Designing a minibinder against 6-carboxy-5,6,7,8-tetrahydropterin synthase

The target is bacterial 6-carboxy-5,6,7,8-tetrahydropterin synthase.

Target sequence: MYELTVRSHFDAAHFLKNYQGKCAHIHGHTWQVEVKIRGNNLDETGMLVDFSLVKKNLRAIAGQLDHSLLNDLAFFKDINPTAENISKIIFYKMEESLKEYPVSVNSVTVWESPGAAATFIKDEEEGGE

Starting binder sequence: SEEEEEEVEEERRALFDLVLEIVELFSRQPGDGGEDVEEYEERFIEFFRAIRQAENLEELEELRREIEREREEFERQ

Predicted complex (target, then binder):
Amino acid sequence: MYELTVRSHFDAAHFLKNYQGKCAHIHGHTWQVEVKIRGNNLDETGMLVDFSLVKKNLRAIAGQLDHSLLNDLAFFKDINPTAENISKIIFYKMEESLKEYPVSVNSVTVWESPGAAATFIKDEEEGGE
Amino acid sequence: SEEEEEEVEEERRALFDLVLEIVELFSRQPGDGGEDVEEYEERFIEFFRAIRQAENLEELEELRREIEREREEFERQ
Repeated sequence: MYELTVRSHFDAAHFLKNYQGKCAHIHGHTWQVEVKIRGNNLDETGMLVDFSLVKKNLRAIAGQLDHSLLNDLAFFKDINPTAENISKIIFYKMEESLKEYPVSVNSVTVWESPGAAATFIKDEEEGGE
Repeated sequence: SEEEEEEVEEERRALFDLVLEIVELFSRQPGDGGEDVEEYEERFIEFFRAIRQAENLEELEELRREIEREREEFERQ
């Protein structure tokens, strides 16, 4: 089994409802994103899937979040835009963007800062959102 | 035009970054949060929403003047 890693980033503001502390109030981050893709079979060129394709898809998804107040995006109408929820949303969108390829998304990691990250790994019980 | 839309997007991003700078200035002030935090927070949210809703450079230029005025008020305090 092979695993590919690609990274991107976006700049966005957020605030957190029903939470007390400095992070509850509006502030911004440069969010770092890491996606891990798995599969078993290389093509004739020795690639599991083209890095350029995966990176393009990730940049397009990150671009939907970039330079926005996350709370106003439809993705976050009913949930706080936490690193956890962001990682899950990116996971699901990456999974959809790669559905025609014989690969699977293993995990998405989102850093709100160099020292703090959340990783989403899909459980069989959750299904997609 | 495509060039005109790119100019609008570039200015939109620049204003977004400007508002974030002001948010950072506010967060550096001594304080534990309270009424002042809530008042400024609503102001910042309004700026982010206005930037998203602006459709042309003229509207963005007006927003820039408002945002810079707010920055000057923060710096005076």

Every structure and every effect on binding described here comes from computation rather than experiment.

1. The first mutant carries p.Glu7Arg. Glu7, in helix 1 of the binder, has no lasting contact with the target. Predicted binding is about the same, and the starting design remains the best so far. Arg7 does not engage the target either, which probably explains why reversing the charge matters so little.

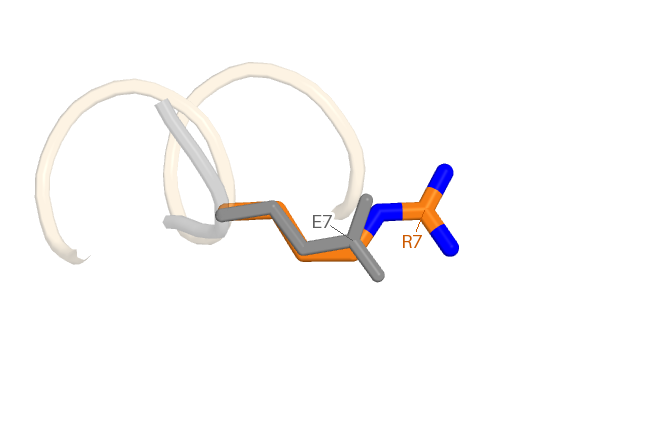
Close-up of p.Glu7Arg, with the old side chain in gray and the new one in orange; target residues, blue in close-ups, are too distant to be drawn here. Only one of the repeated predictions is pictured each time, with dashes for its possible hydrogen bonds; the description keeps to bonds found in a majority of the models.

2. Next comes p.Ser27Asn + p.Glu41Ser. Ser27, in helix 1, makes no stable target contact, while Glu41, in helix 2, lies against target His25 and Ile26 and hydrogen-bonds to the Ile26 backbone. Predicted binding is stronger, and both mutations are carried forward in the best design so far. Asn27 now supplies a hydrogen bond to that backbone, Ser41 only grazes His25 and Ile26, and binder Arg52 loses its bond to the backbone of target Asp72. The longer asparagine may reach where serine could not, and removing glutamate may avoid partly burying a charge, but neither mutation is tested alone.

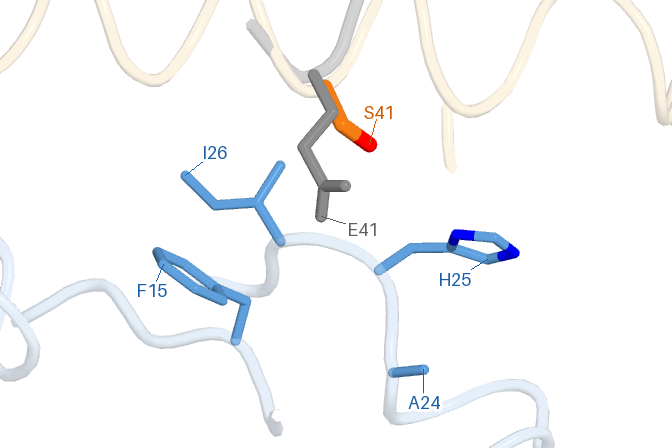
The p.Glu41Ser mutation beside target Phe15, Ala24, His25 and Ile26.

3. The mutation p.Arg49Met replaces a helix 2 arginine that rests against target Asp72 and forms a salt bridge with it. Predicted binding is weaker than for the best design so far, so Arg49 stays. Methionine hardly reaches Asp72, and although binder Arg52 takes up a salt bridge to that residue, this apparently does not compensate. The likely lesson is that the aspartate is best matched by a positive charge at position 49.

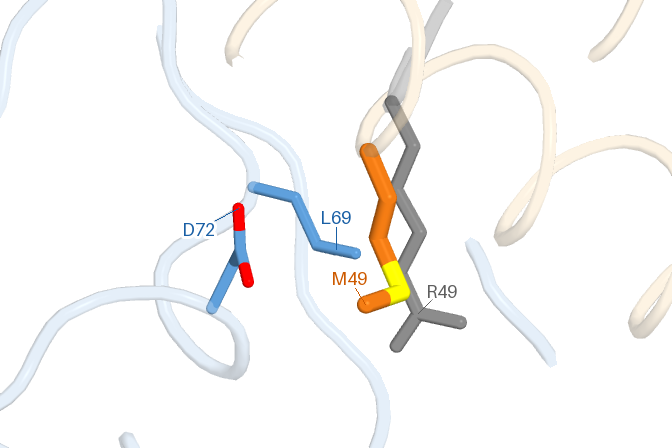
The p.Arg49Met mutation with target Leu69 and Asp72.

4. In p.Phe16Leu + p.Ile45His, two hydrophobic residues change. Phe16, in helix 1, contacts target Ala12, His67 and Ser68, and Ile45, in helix 2, contacts target Phe15 and Leu69. The mutant has weaker predicted binding and is set aside. Leu16 keeps only His67, while His45 retains the isoleucine's partners and adds a hydrogen bond to target Asp72. Binder Leu20 gains contact with target Asp11, Ala12 and His67, but binder Phe44 and Phe48 lose target Ile26. The cost could come from the smaller side chain at 16, from a polar ring among hydrophobic neighbors at 45, or from both.

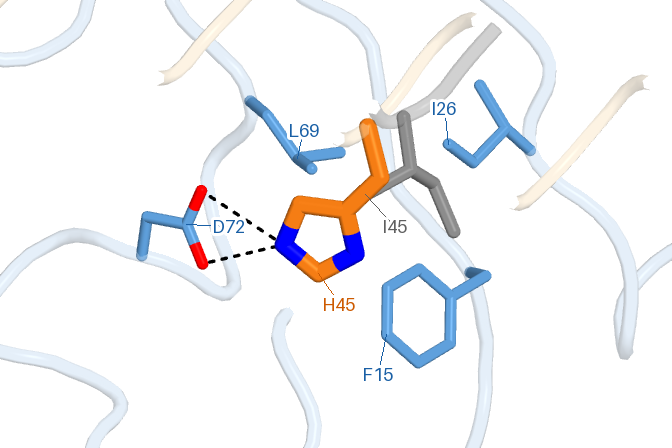
The p.Ile45His mutation among target Phe15, Ile26, Leu69 and Asp72.

5. Both mutations in p.Ser41Trp + p.Ile45Leu fall in helix 2. Ser41 only brushes target His25 and Ile26, whereas Ile45 sits against target Phe15 and Leu69. Predicted binding weakens, and neither is kept. Trp41 spreads over target Phe15, Ala24, His25 and Ile26, but Leu45 exchanges the isoleucine's partners for Ile26, which binder Phe44 no longer touches. The bulky indole may displace its neighbors, or leucine may fit less well than the beta-branched isoleucine. Broader contact at one position does not guarantee a better interface.

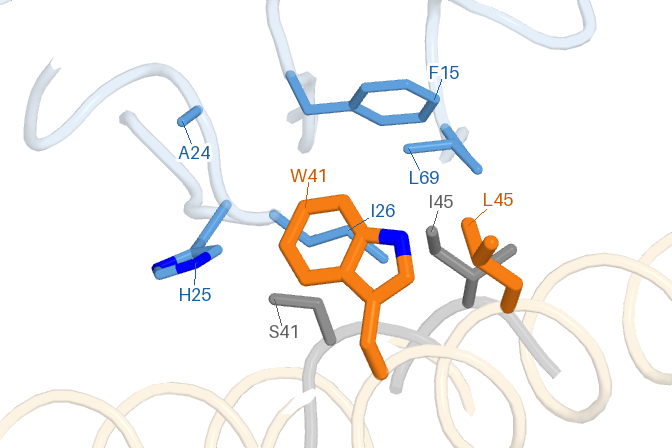
The p.Ser41Trp + p.Ile45Leu mutations with target Phe15, Ala24, His25, Ile26 and Leu69.

6. With p.Ser41Leu, the serine that skims target His25 and Ile26 changes on its own. Predicted binding is essentially unchanged, so Ser41 remains. Leu41 settles against Ile26, and contact with target Ala13 passes from binder Phe48 to binder Phe16. Position 41 seems to tolerate a medium-sized hydrophobic side chain without profiting from it.

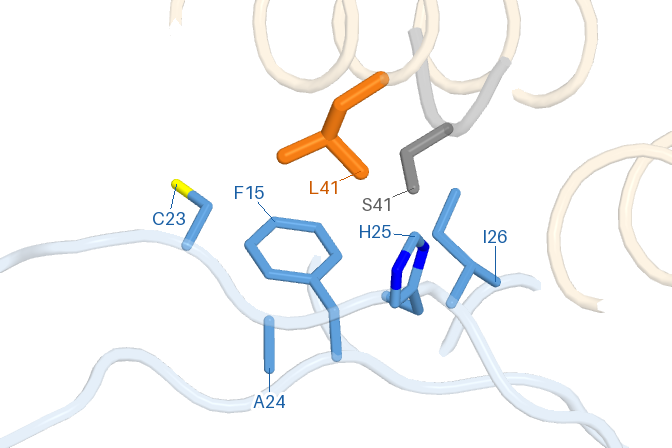
The p.Ser41Leu mutation near target Phe15, Cys23, Ala24, His25 and Ile26.

7. The mutation p.Phe48His alters a helix 2 ring that lies against target Ala13, Ile26 and Leu69. The result is weaker predicted binding, and the best design so far stands. His48 still reaches Ile26 and Leu69 but not Ala13. Binder Phe44 loses Ile26, while binder Ser41 gains contact with target His25 and a hydrogen bond to the Ile26 backbone. The side chains facing position 48 are nonpolar, so they probably offer histidine little in return for the water it must shed.

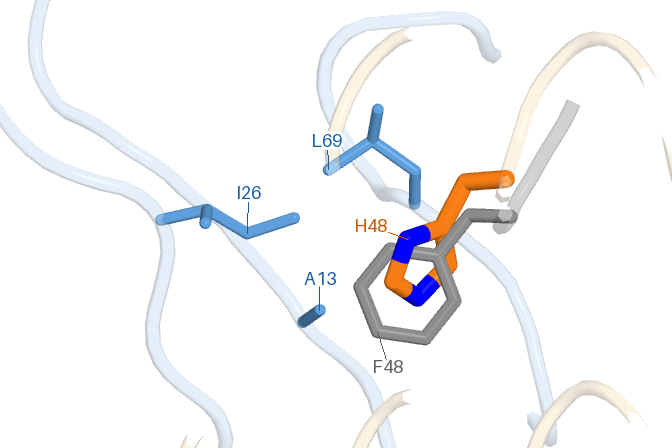
The p.Phe48His mutation with target Ala13, Ile26 and Leu69.

8. In helix 3, p.Arg69Ala shortens a binder residue that has no persistent contact with the target. Predicted binding hardly moves, and the mutation is not retained. Ala69 also has no target partner, which suggests that this position lies outside the interface.

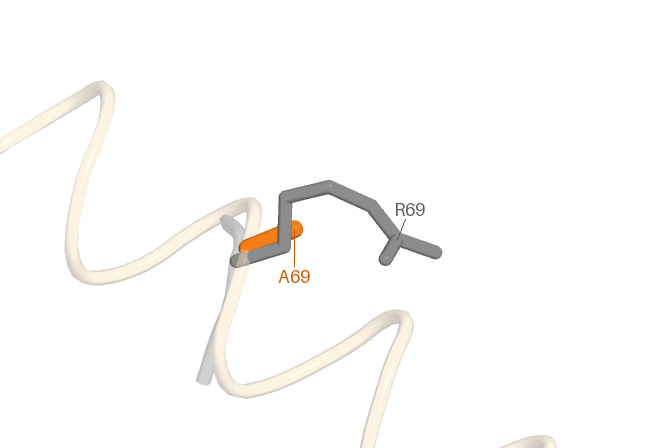
The p.Arg69Ala mutation, with no target residue near enough to draw.

9. The mutation p.Val23Ala is in helix 1, where the valine leans on target Ile26 in the best design so far. Binding is predicted to be weaker, so Val23 is kept. Alanine makes no lasting target contact, and nothing else in the interface changes its partners. The valine's branched side chain most likely supplies useful hydrophobic packing that a lone methyl group is too short to provide.

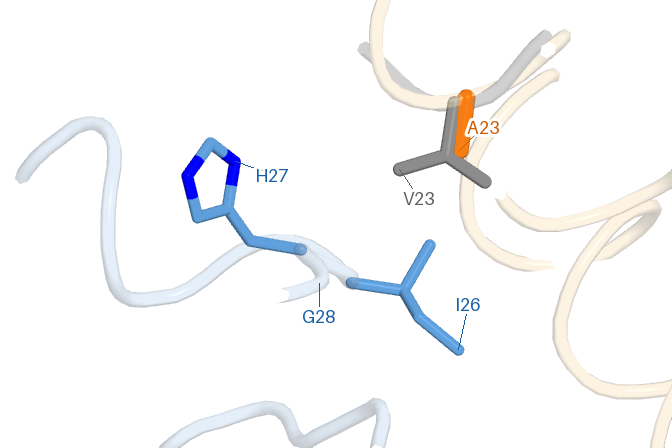
The p.Val23Ala mutation beside target Ile26, His27 and Gly28.

10. With p.Asp36Gln, a negative charge is removed from a helix 2 position that does not steadily touch the target. Predicted binding stays level, and the best design so far is unchanged. Gln36 finds no partner either, so the target appears indifferent to this charge.

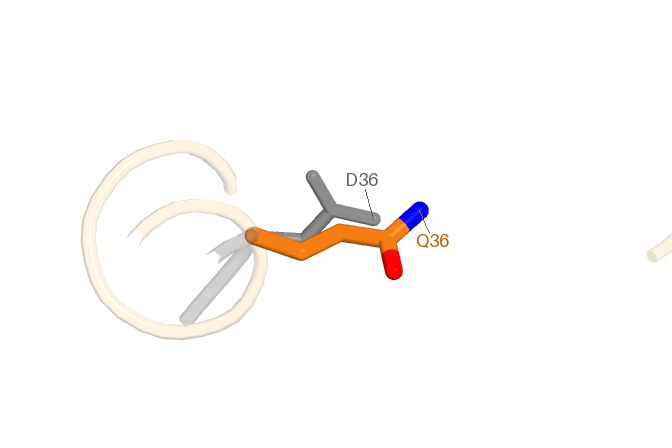
The p.Asp36Gln mutation, with no target residue within drawing distance.

11. The pair p.Arg13Asn + p.Phe16Leu lies in helix 1. Arg13 rests on target His67, and Phe16 covers target Ala12, His67 and Ser68. Predicted binding is weaker, and the pair is dropped. Asn13 scarcely reaches His67, which is again the only partner left to Leu16. Binder Asp17 and Leu20 add packing nearby, but binder Asn27 loses its hydrogen bond to target Ile26, and binder Phe44 also lets go of that residue. Leu16 has now appeared in two mutants with weaker predicted binding, which hints that the ring matters, though a second mutation accompanies it each time.

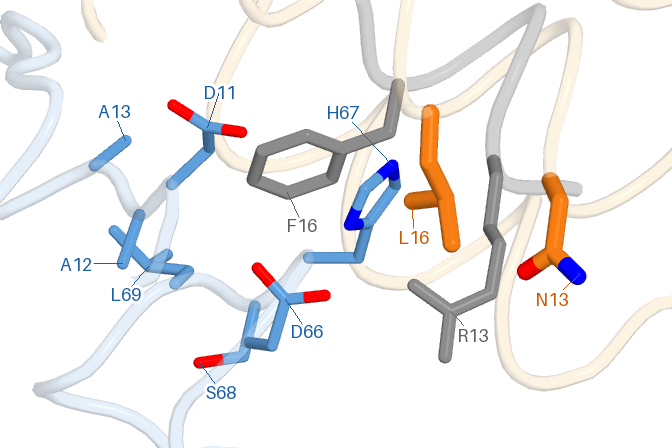
The p.Arg13Asn + p.Phe16Leu mutations with target Asp11, Ala12, Ala13, Asp66, His67, Ser68 and Leu69.

12. In p.Phe16Tyr + p.Phe48Tyr, each ring gains a hydroxyl group. Phe16 touches target Ala12, His67 and Ser68, and Phe48 touches target Ala13, Ile26 and Leu69. This mutant is predicted to bind more weakly and is not carried forward. Tyr16 holds only His67, whereas Tyr48 keeps the phenylalanine's partners and adds Ser68. Neither hydroxyl gains a hydrogen bond to the target, so crowding or the burial of an unpaired polar group is a plausible cause, at either position.

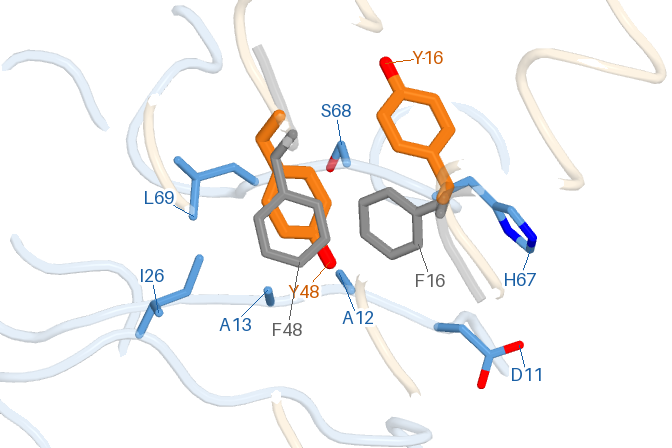
The p.Phe16Tyr + p.Phe48Tyr mutations with target Asp11, Ala12, Ala13, Ile26, His67, Ser68 and Leu69.

13. The next mutant is p.Leu20Gln + p.Arg49His. Leu20, in helix 1, lies over target Gly28, and Arg49 forms the salt bridge with target Asp72. Predicted binding comes out weaker, so both original residues stay. Gln20 keeps the Gly28 contact and hydrogen-bonds to the backbone of target His29, His49 hydrogen-bonds to Asp72, and binder Ser41 bonds to the backbone of target Ile26. These bonds may not repay the lost salt bridge, a reading that agrees with mutant 3, although making position 20 polar could also contribute.

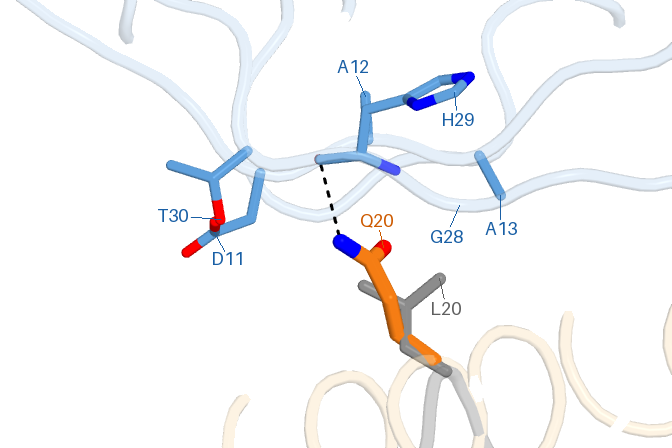
The p.Leu20Gln mutation near target Asp11, Ala12, Ala13, Gly28, His29 and Thr30.

14. The mutation p.Phe48Leu returns to the ring that contacts target Ala13, Ile26 and Leu69. Predicted binding is stronger, and this mutant becomes the best design so far. Leu48 keeps Ile26 and Leu69, binder Phe44 loses Ile26, and binder Ser41 gains contact with target His25 and a hydrogen bond to the Ile26 backbone. Histidine produces these same changes in mutant 7 with the opposite outcome, so the contacts alone do not explain the gain. Leucine may succeed because it is nonpolar, unlike histidine, and easier to accommodate than a rigid phenyl ring.

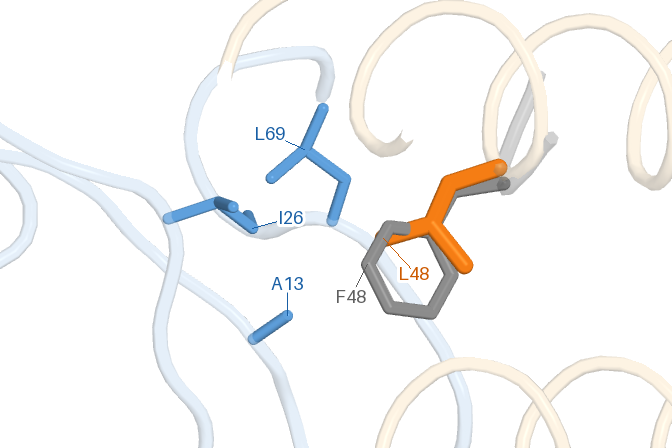
The p.Phe48Leu mutation with target Ala13, Ile26 and Leu69.

15. In helix 2, p.Val37Ile enlarges a residue that sits against target His25. There is no appreciable change in predicted binding, and Val37 remains. Ile37 touches the same histidine and nothing new, so the extra carbon seems to add little.

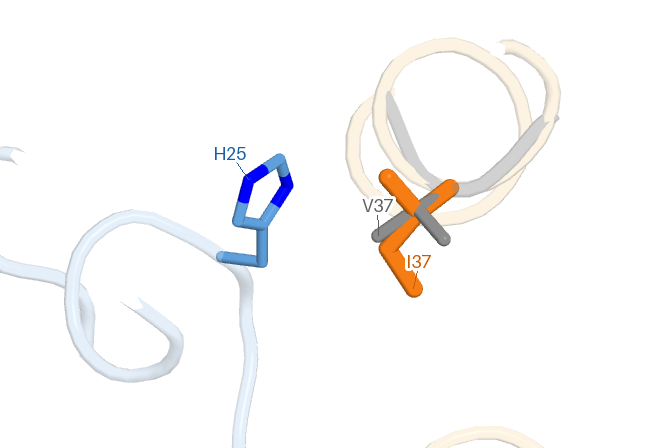
The p.Val37Ile mutation beside target His25.

16. The mutant p.Asn27His + p.Leu48Pro changes both interface helices. Asn27 hydrogen-bonds to the backbone of target Ile26, and Leu48 lies against target Ile26 and Leu69. Predicted binding is far weaker, and neither mutation is kept. The binder's new His27 preserves the hydrogen bond, packs against target His25 and His27, and bonds through its own backbone to target Lys22. Pro48 retains only Leu69, and binder Leu20 shifts from target Gly28 to Ala13. Proline lacks the amide hydrogen needed within a helix, so distortion of helix 2 is the likeliest cause, but the two mutations are not separated.

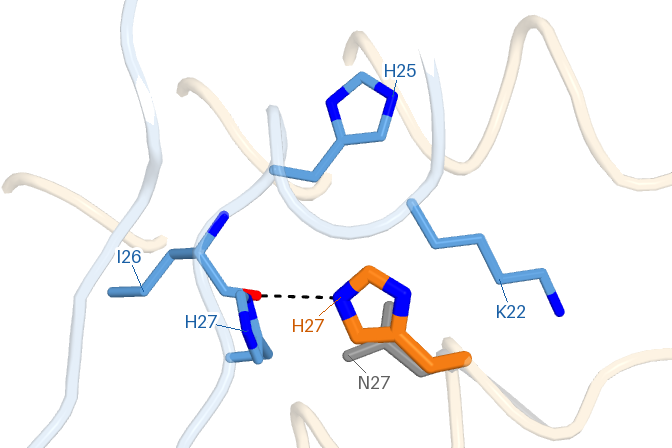
The binder's p.Asn27His mutation with target Lys22, His25, Ile26 and His27.

The best design overall is mutant 14, which carries p.Ser27Asn + p.Glu41Ser + p.Phe48Leu. Its predicted binding is far stronger than that of the starting design, and its interface is modelled with confidence.

Final binder sequence: SEEEEEEVEEERRALFDLVLEIVELFNRQPGDGGEDVEEYSERFIEFLRAIRQAENLEELEELRREIEREREEFERQ

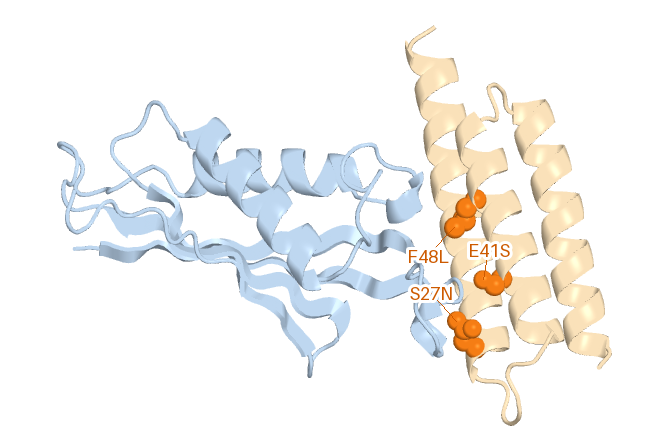
The whole final complex, with the target in pale blue, the binder in pale orange and the side chains that differ from the start as orange spheres.

Against this target, the predictions favor a binder that covers target Phe15, Ile26 and Leu69 with aliphatic side chains. Binder Val23, Ile45 and Leu48 do this job, and single mutations support valine over alanine at 23 and leucine over phenylalanine or histidine at 48. Alongside them, binder Phe16 covers target Ala12, His67 and Ser68, binder Arg13 rests on the same histidine, and binder Leu20 lies over target Gly28. The case for keeping these three residues and Ile45 comes only from double mutants.

Among polar contacts, the predictions favor arginine at binder position 49, paired with target Asp72, and the combination of Asn27 and Ser41, which both hydrogen-bond to the backbone of target Ile26 in the final model. Extra hydrophobic bulk, as isoleucine at 37 or leucine at 41, brings no predicted gain, nor do the changes tried at binder positions 7, 36 and 69. The predictions argue against shortening Val23, giving up the Arg49 salt bridge and placing polar groups on the hydrophobic face, and, with less certain attribution, against tryptophan at 41 and proline within helix 2.